# Side-chain replacements in a nanobody designed against Peptostreptococcus thioredoxin

The starting design was a 112-residue nanobody modelled against thioredoxin from Peptostreptococcus, with its three complementarity-determining regions (CDRs) spanning the target's last strands and C-terminal helix.

Target sequence: MKLLVWNKENSIEDVIKKDKIVILEFGSEVCGACKSINYKLSNWIEEREGIVGYYIAVEDNMELAAELGIFSSPVVMVYVEEALTIREAGYFGLEQILKDILRYKNLLEDK

Starting binder sequence: EVQLVESGGGLVQAGGSLRLSCVASGITFGIYFMAWYRQPPGNERDWVATIILRRLEYADSVKGRFTVSRDNAKNTLYLQMNSLEPEDTATYYCWDLVREIWGQGTLVTVSS

Predicted structure:
């Protein structure tokens, strides 16, 4: 799967229903850390099924950012079956987030 | 760092009720993948209940008497225990299925 660039054609409510696990990355062009997170997340998602990611440029989506209480970047949000399970902002360990997502995926498999 | 702290245990007469709490700290949002276990004196830990998102499962021995619920605003998992029996005497633990961590436990003693 790929990290998609979110457009305004669909509501966030529709986006979080696209798969069992949906990752939203909020970033901006002026945020250096955002580029590193985008690259790592994009590569990580590409090798996996059942996980959909969206990149959301804060400067182009100010109303959505305000609605979600996003006042800085980067922000990563992870929805599992529509439930917000992870929200990290500013400085965070992406590797731990990714490990947690894999654990969610394993727990959701039929067993 | 995620930590789980149970509370609400105590001494109760058979037929009574208790509500246990498990407060999670160090999480970023919501507790969605959790379980309750119990360890009777001198025995191993036994599974009691699991909550994954909206899905609830219970061990046969507690089904109909115990109820799990969650308050994500407080990052708290609850175990409502009704119609308690002496066999329910145990230290009760919450378990985070994602991070694989235990709380410290809370003791429930059910007297006859």
């Amino acid at each position: 799967m790929k990290l998609l660039v979110w457009n305004k054609e669909n509501s966030i409510e529709d986006v979080i229903k696209k798969d069992k696990i949906v990752i939203l990355e909020f970033g901006s062009e002026v945020c250096g850390a955002c580029k590193s997170i985008n690259y790592k997340l994009s590569n990580w998602i590409e090798e996996r099924e059942g996980i959909v990611g969206y990149y959301i440029a804060v400067e182009d989506n100010m109303e959505l950012a305000a609605e979600l209480g996003i006042f800085s970047s980067p922000v990563v949000m992870v929805y599992v079956e529509e439930a917000l399970t992870i929200r990290e902002a500013g400085y965070f360990g992406l590797e731990q987030i990714l490990k947690d997502i894999l654990r969610y995926k394993n727990l959701l498999e039929d067993k | 760092e995620v930590q789980l702290v149970e509370s609400g245990g105590g001494l109760v007469q058979a037929g009574g009720s208790l509500r246990l709490s498990c407060v999670a700290s160090g999480i970023t949002f919501g507790i969605y993948f959790m379980a309750w276990y119990r360890q009777p004196p001198g025995n191993e830990r036994d599974w009691v209940a699991t909550i994954i998102l909206r899905r609830l499962e219970y061990a046969d021995s507690v089904k109909g008497r115990f109820t799990v619920s969650r308050d994500n605003a407080k990052n708290t998992l609850y175990l409502q225990m009704n119609s308690l029996e002496p066999e329910d005497t145990a230290t009760y633990y919450c378990w985070d299925l994602v991070r694989e961590i235990w709380g410290q436990g809370t003791l429930v003693t059910v007297s006859s």

CDR1 lay along the target strand from Ala83 to Arg87 and reached the helix, CDR2 met target Val80 and Glu81, and CDR3 covered the helix from Asp100 to Leu107. Numbering is sequential along each chain and follows no antibody scheme. All structures and effects on binding were computed, not measured. Each trial was compared with the parent sequence, the best design up to that point.

## 1. T28S

Binder Thr28, in CDR1, rested against target Arg87 and hydrogen-bonded to its backbone. In essence, T28S left predicted binding where it was. Serine made no lasting target contact, suggesting that the threonine's contacts contributed little. The replacement was not kept.

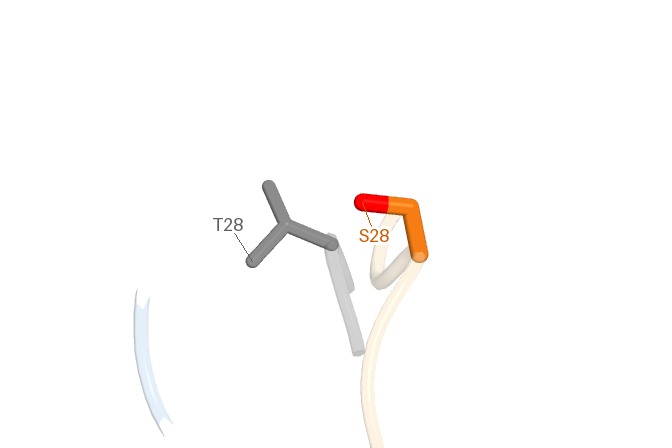
T28S, with the old binder overlaid on the new pose, the old side chain gray and the new one orange; target residues, otherwise blue, were too distant to draw. Dashes in these pictures mark polar contacts in a single prediction; only those that persist from model to model count as bonds in the text.

## 2. L53F

Binder Leu53, in CDR2, lay against target Val80 and Glu81, where a strand runs into a loop. The predicted effect of L53F was weaker binding. Phenylalanine kept both contacts and added target Ala83, but its rigid ring may have fitted poorly. Leucine stayed.

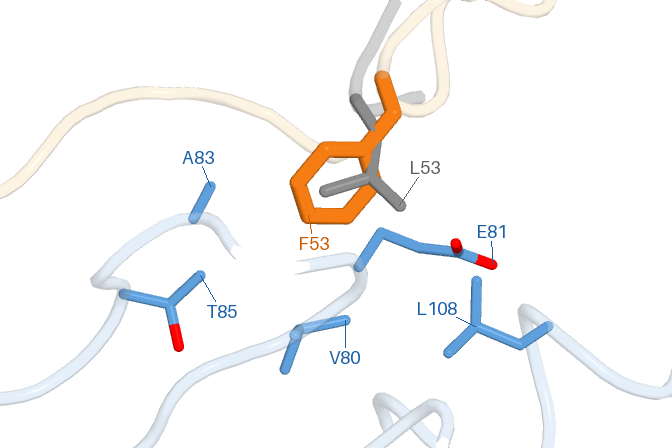
L53F beside target Val80, Glu81 and Ala83.

## 3. L53M

The same leucine, touching target Val80 and Glu81, became methionine. Here L53M raised predicted binding. Methionine had the same partners, and binder Phe29 gained contact with target Thr85. A flexible, unbranched hydrophobic chain probably followed this surface more closely. This design became the parent sequence.

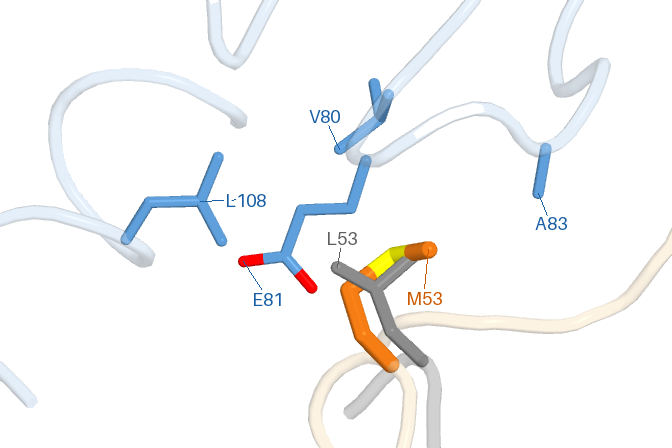
L53M beside target Val80, Glu81 and Ala83.

## 4. E57K

Binder Glu57, in CDR2, formed a salt bridge with target Lys111, the last residue of the chain. Overall, E57K moved computed binding in neither direction. The new lysine only grazed Lys111, so the bridge was probably dispensable, as ion pairs at mobile chain ends often are. The parent sequence was unchanged.

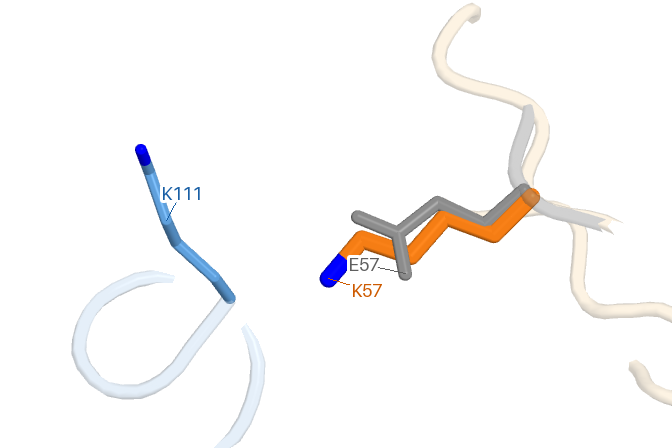
E57K near target Lys111.

## 5. Y32E/E100D

Binder Tyr32 covered target Ala83 and Thr85, while binder Glu100 formed a salt bridge with target Arg103. The expected effect of Y32E/E100D was much weaker binding, and the pair was discarded. The binder could not be placed reliably. Putting a charge on the strand, shortening the acidic side chain, or both could have been responsible.

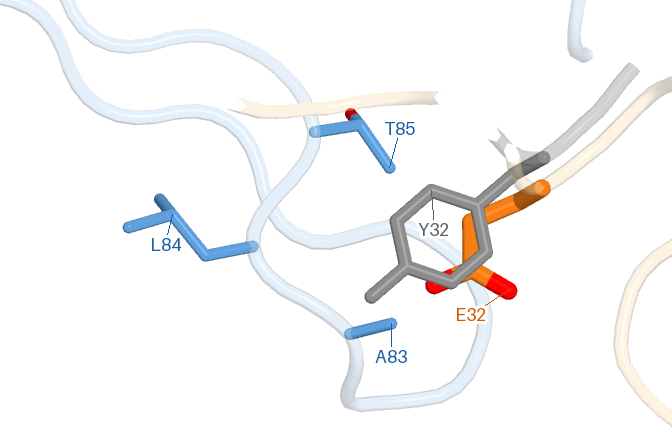
Y32E beside target Ala83, Leu84 and Thr85.

## 6. M53N/R55H

Binder Met53 touched target Val80 and Glu81, and binder Arg55 paired with that glutamate's charge. Here M53N/R55H sharply lowered predicted binding and was not kept. No dependable pose emerged. The pair removed both a hydrophobic side chain and a stable positive charge, effects that this trial could not separate.

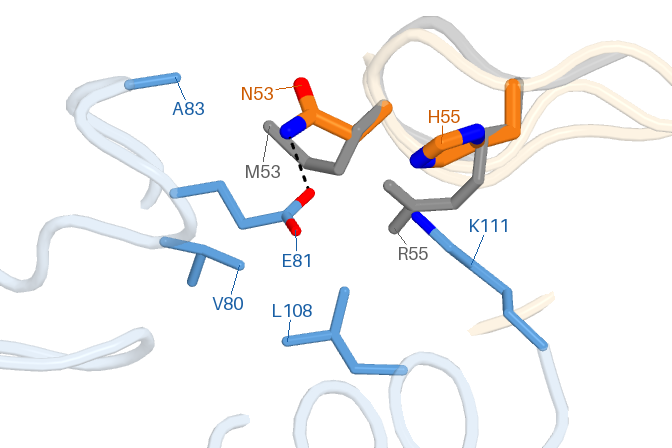
M53N/R55H near target Val80, Glu81 and Lys111.

## 7. V98D/R99H

In CDR3, binder Val98 sat among target Asp100, Arg103 and Tyr104, and binder Arg99 formed a salt bridge with that aspartate. On balance, V98D/R99H pushed modelled binding downward. The new aspartate bridged to target Arg103 and hydrogen-bonded to Tyr104, but histidine found no stable partner, and CDR1 lost some packing. The new polar bonds apparently did not repay these losses. Neither replacement was kept.

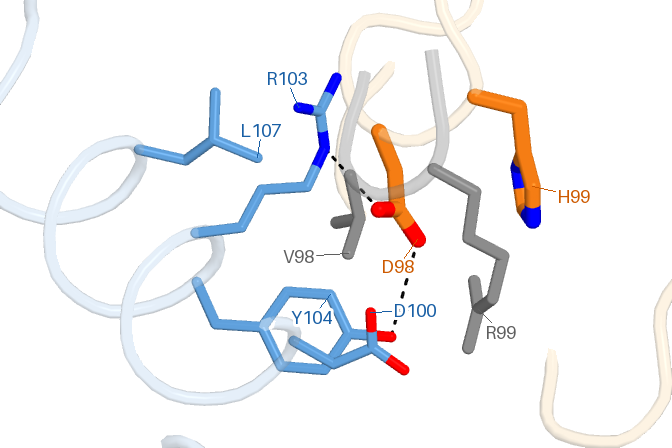
V98D/R99H against target Asp100, Arg103 and Tyr104.

## 8. M53Y

Binder Met53, lying on target Val80 and Glu81, became tyrosine. The predicted effect of M53Y was far weaker binding, so methionine remained. The pose was too uncertain to interpret, although the result echoed that of phenylalanine and suggested a poor fit for rings.

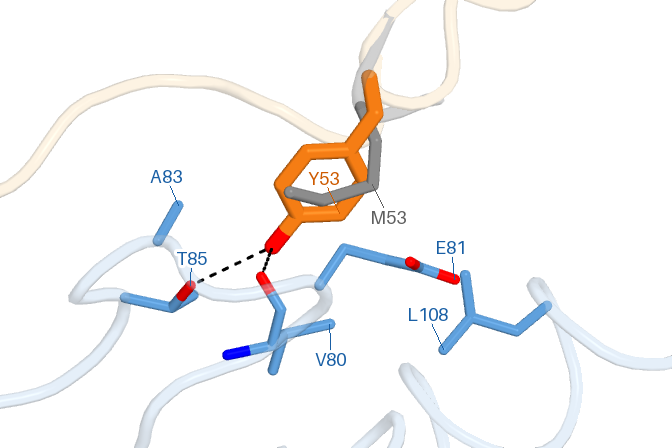
M53Y near target Val80, Glu81 and Ala83.

## 9. M53I

Isoleucine replaced binder Met53 opposite target Val80 and Glu81. Here M53I lowered computed binding and was set aside. Isoleucine held Val80 but lost Glu81, perhaps because its shorter, branched chain lacked the reach.

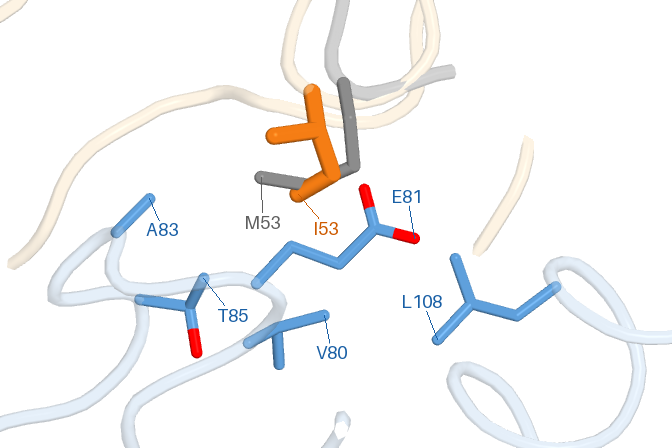
M53I beside target Val80, Glu81 and Ala83.

## 10. M53N

Binder Met53, in contact with target Val80 and Glu81, became asparagine, this time with binder Arg55 intact. In short, M53N drove predicted binding steeply downward. Asparagine hydrogen-bonded to the side chain and backbone of Glu81 but no longer touched Val80, suggesting that nonpolar packing mattered more here. This replacement, which was rejected, could alone account for trial 6.

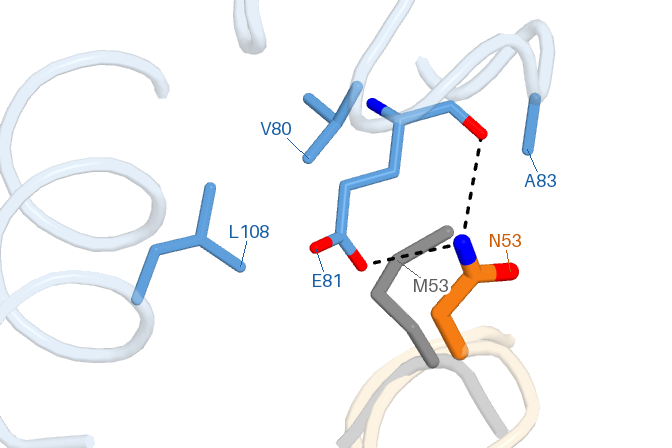
M53N beside target Val80 and Glu81.

## 11. F29K/L97Y

Binder Phe29 lay across target Leu84, Thr85 and Arg87. Binder Leu97 touched target Leu107 and made a backbone hydrogen bond to target Arg103. The expected effect of F29K/L97Y was much weaker binding. Lysine lost the Arg87 contact, possibly through charge repulsion, while the bulkier tyrosine kept leucine's partners. Either might have caused the decline, and both were dropped.

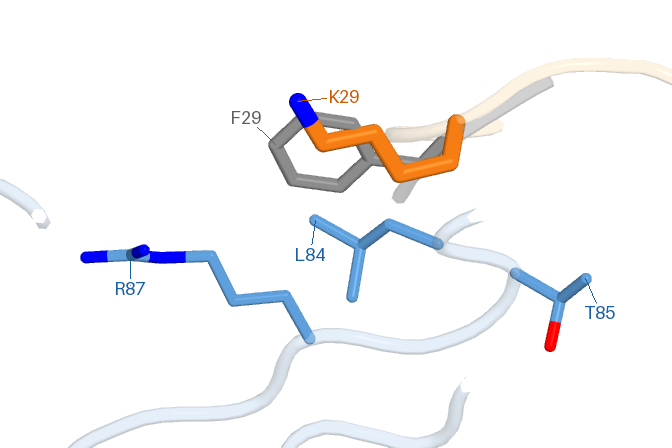
F29K beside target Leu84, Thr85 and Arg87.

## 12. L97F

Binder Leu97, engaging target Arg103 and Leu107, was replaced on its own. Here L97F greatly lowered modelled binding and was not kept. Both interactions persisted, so the contacts did not explain the decline. A ring may sit badly at this position, which would also fit trial 11.

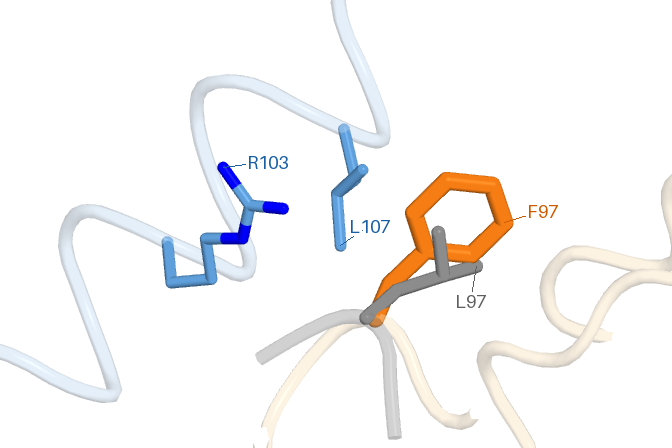
L97F against target Arg103 and Leu107.

## 13. F33Y

Binder Phe33, in CDR1, occupied a hydrophobic patch formed by Tyr104, Leu107 and Leu108 of the target helix. Overall, F33Y pushed predicted binding downward. Tyrosine hydrogen-bonded to target Glu81 but lost Leu108, and binder Met53 lost target Val80. Accommodating the hydroxyl probably disturbed the nonpolar packing. Phenylalanine stayed.

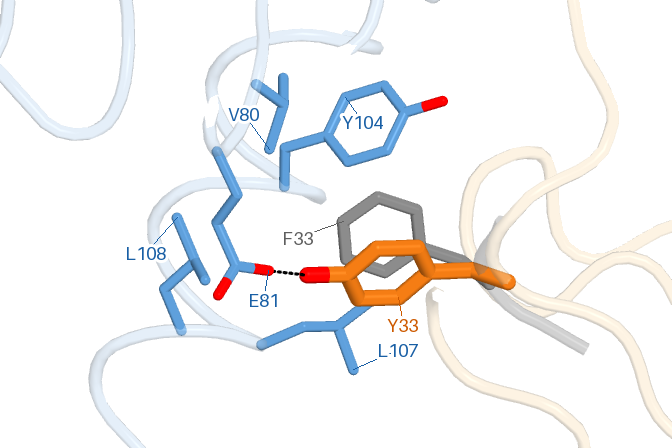
F33Y among target Glu81, Tyr104, Leu107 and Leu108.

## 14. M53W

Tryptophan replaced binder Met53 at target Val80 and Glu81. The computed effect of M53W was far weaker binding, and it was discarded. No reliable pose was found, consistent with this site disfavoring bulky aromatic side chains.

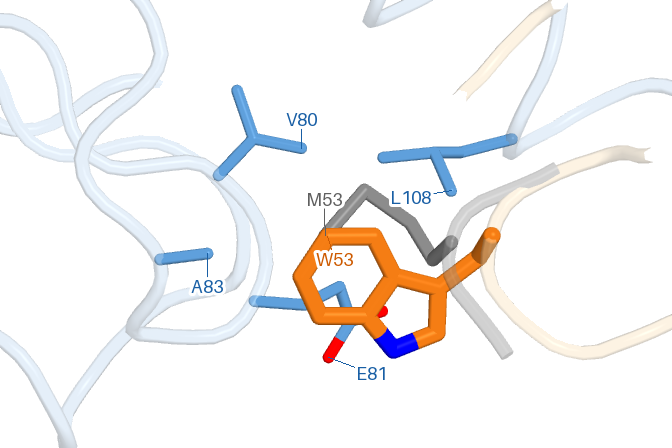
M53W near target Val80, Glu81 and Leu108.

## 15. T28W/F33Y

In this parent sequence, binder Thr28 only brushed target Arg87 and Glu88, while binder Phe33 met target Tyr104, Leu107 and Leu108. Here T28W/F33Y lowered predicted binding. Tryptophan scarcely reached Arg87, tyrosine again traded Leu108 for target Glu81, and binder Arg55 lost its salt bridge. The resemblance to trial 13 pointed to F33Y as the main cause. Neither replacement was kept.

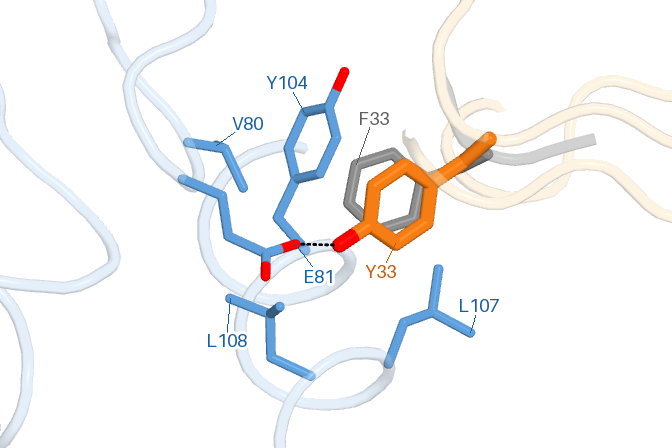
F33Y beside target Val80, Glu81, Tyr104 and Leu107.

## 16. Y32G

Binder Tyr32, in CDR1, covered target Ala83 and Thr85. In essence, Y32G sent modelled binding sharply downward. Glycine made no persistent contact, and target Glu81 switched its salt bridge from binder Arg55 to Arg54. Removing the ring probably uncovered the strand and loosened the loop. Tyrosine was retained.

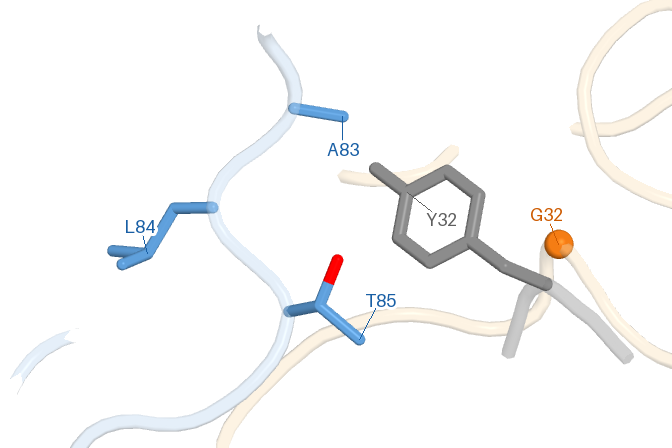
Y32G beside target Ala83, Leu84 and Thr85.

## 17. F29S/E57K

Binder Phe29 rested on target Leu84, Thr85 and Arg87, and binder Glu57 paired with target Lys111. The predicted effect of F29S/E57K was stronger binding. Serine hydrogen-bonded to the backbone of target Leu84 and nestled against Thr85 and Ile86, while the new lysine hardly met Lys111. Binder Arg99 also gained packing against target Gln96 and Asp100.

Because E57K alone had changed little, F29S was the likelier source of the gain. A small polar side chain may have let CDR1 approach the strand closely enough to bond with its backbone. Both replacements entered the parent sequence.

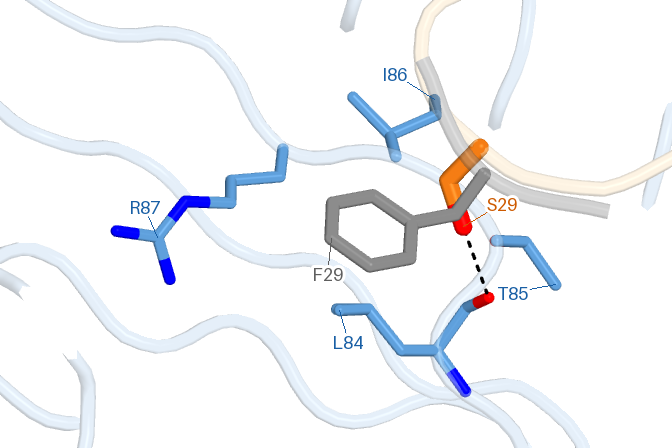
F29S along target Leu84, Thr85, Ile86 and Arg87.

## 18. I52S/L97M

Binder Ile52, in CDR2, lightly touched target Leu107 and Leu108, and binder Leu97 engaged target Arg103 and Leu107. Overall, I52S/L97M pushed computed binding far downward. Serine had no stable contact, methionine kept leucine's partners, and binder Arg55 lost its bridge to target Glu81. Ile52 may have supported the shape of CDR2, but neither replacement was tested alone. Both were dropped.

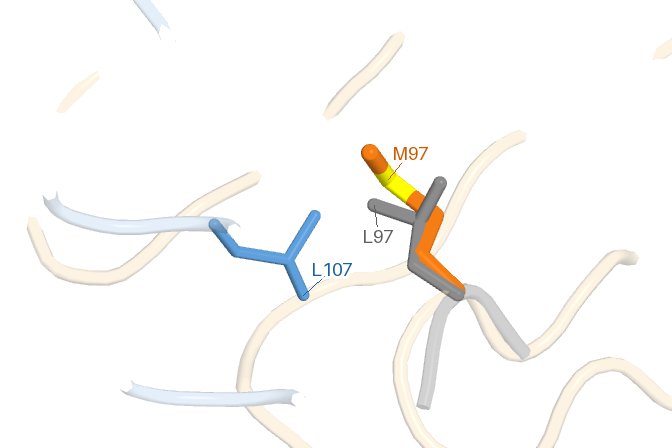
L97M against target Leu107.

## Final design and the target's preferences

The best design, from trial 17, carried F29S/L53M/E57K. It was predicted to bind far more strongly than the starting design, with a confidently modelled interface.

Final binder sequence: EVQLVESGGGLVQAGGSLRLSCVASGITSGIYFMAWYRQPPGNERDWVATIIMRRLKYADSVKGRFTVSRDNAKNTLYLQMNSLEPEDTATYYCWDLVREIWGQGTLVTVSS

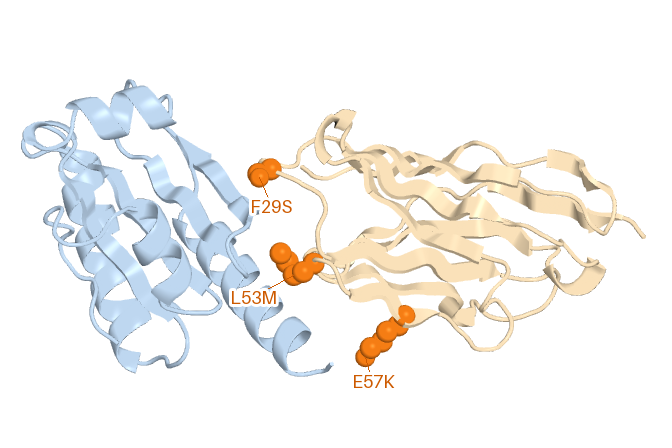
The final complex, with the target pale blue, the binder pale orange and the F29S/L53M/E57K side chains as orange spheres.

Along the target's strands, the predictions favored a small hydrogen-bonding residue at binder position 29, tyrosine at 32, and flexible, hydrophobic methionine at 53. Against the helix, they favored binder Phe33 and Leu97 around target Leu107. Binder Val98 and the salt bridges from binder Arg55, Arg99 and Glu100 to target Glu81, Asp100 and Arg103, respectively, also appeared worth preserving, although these positions were changed only in pairs. Binder positions 28 and 57 seemed more tolerant.

The predictions disfavored rings, branched chains or asparagine at binder position 53, a ring at 97, an added hydroxyl at 33 and loss of the side chain at 32. New polar bonds did not improve predicted binding where they displaced packing around target Val80 or the helix.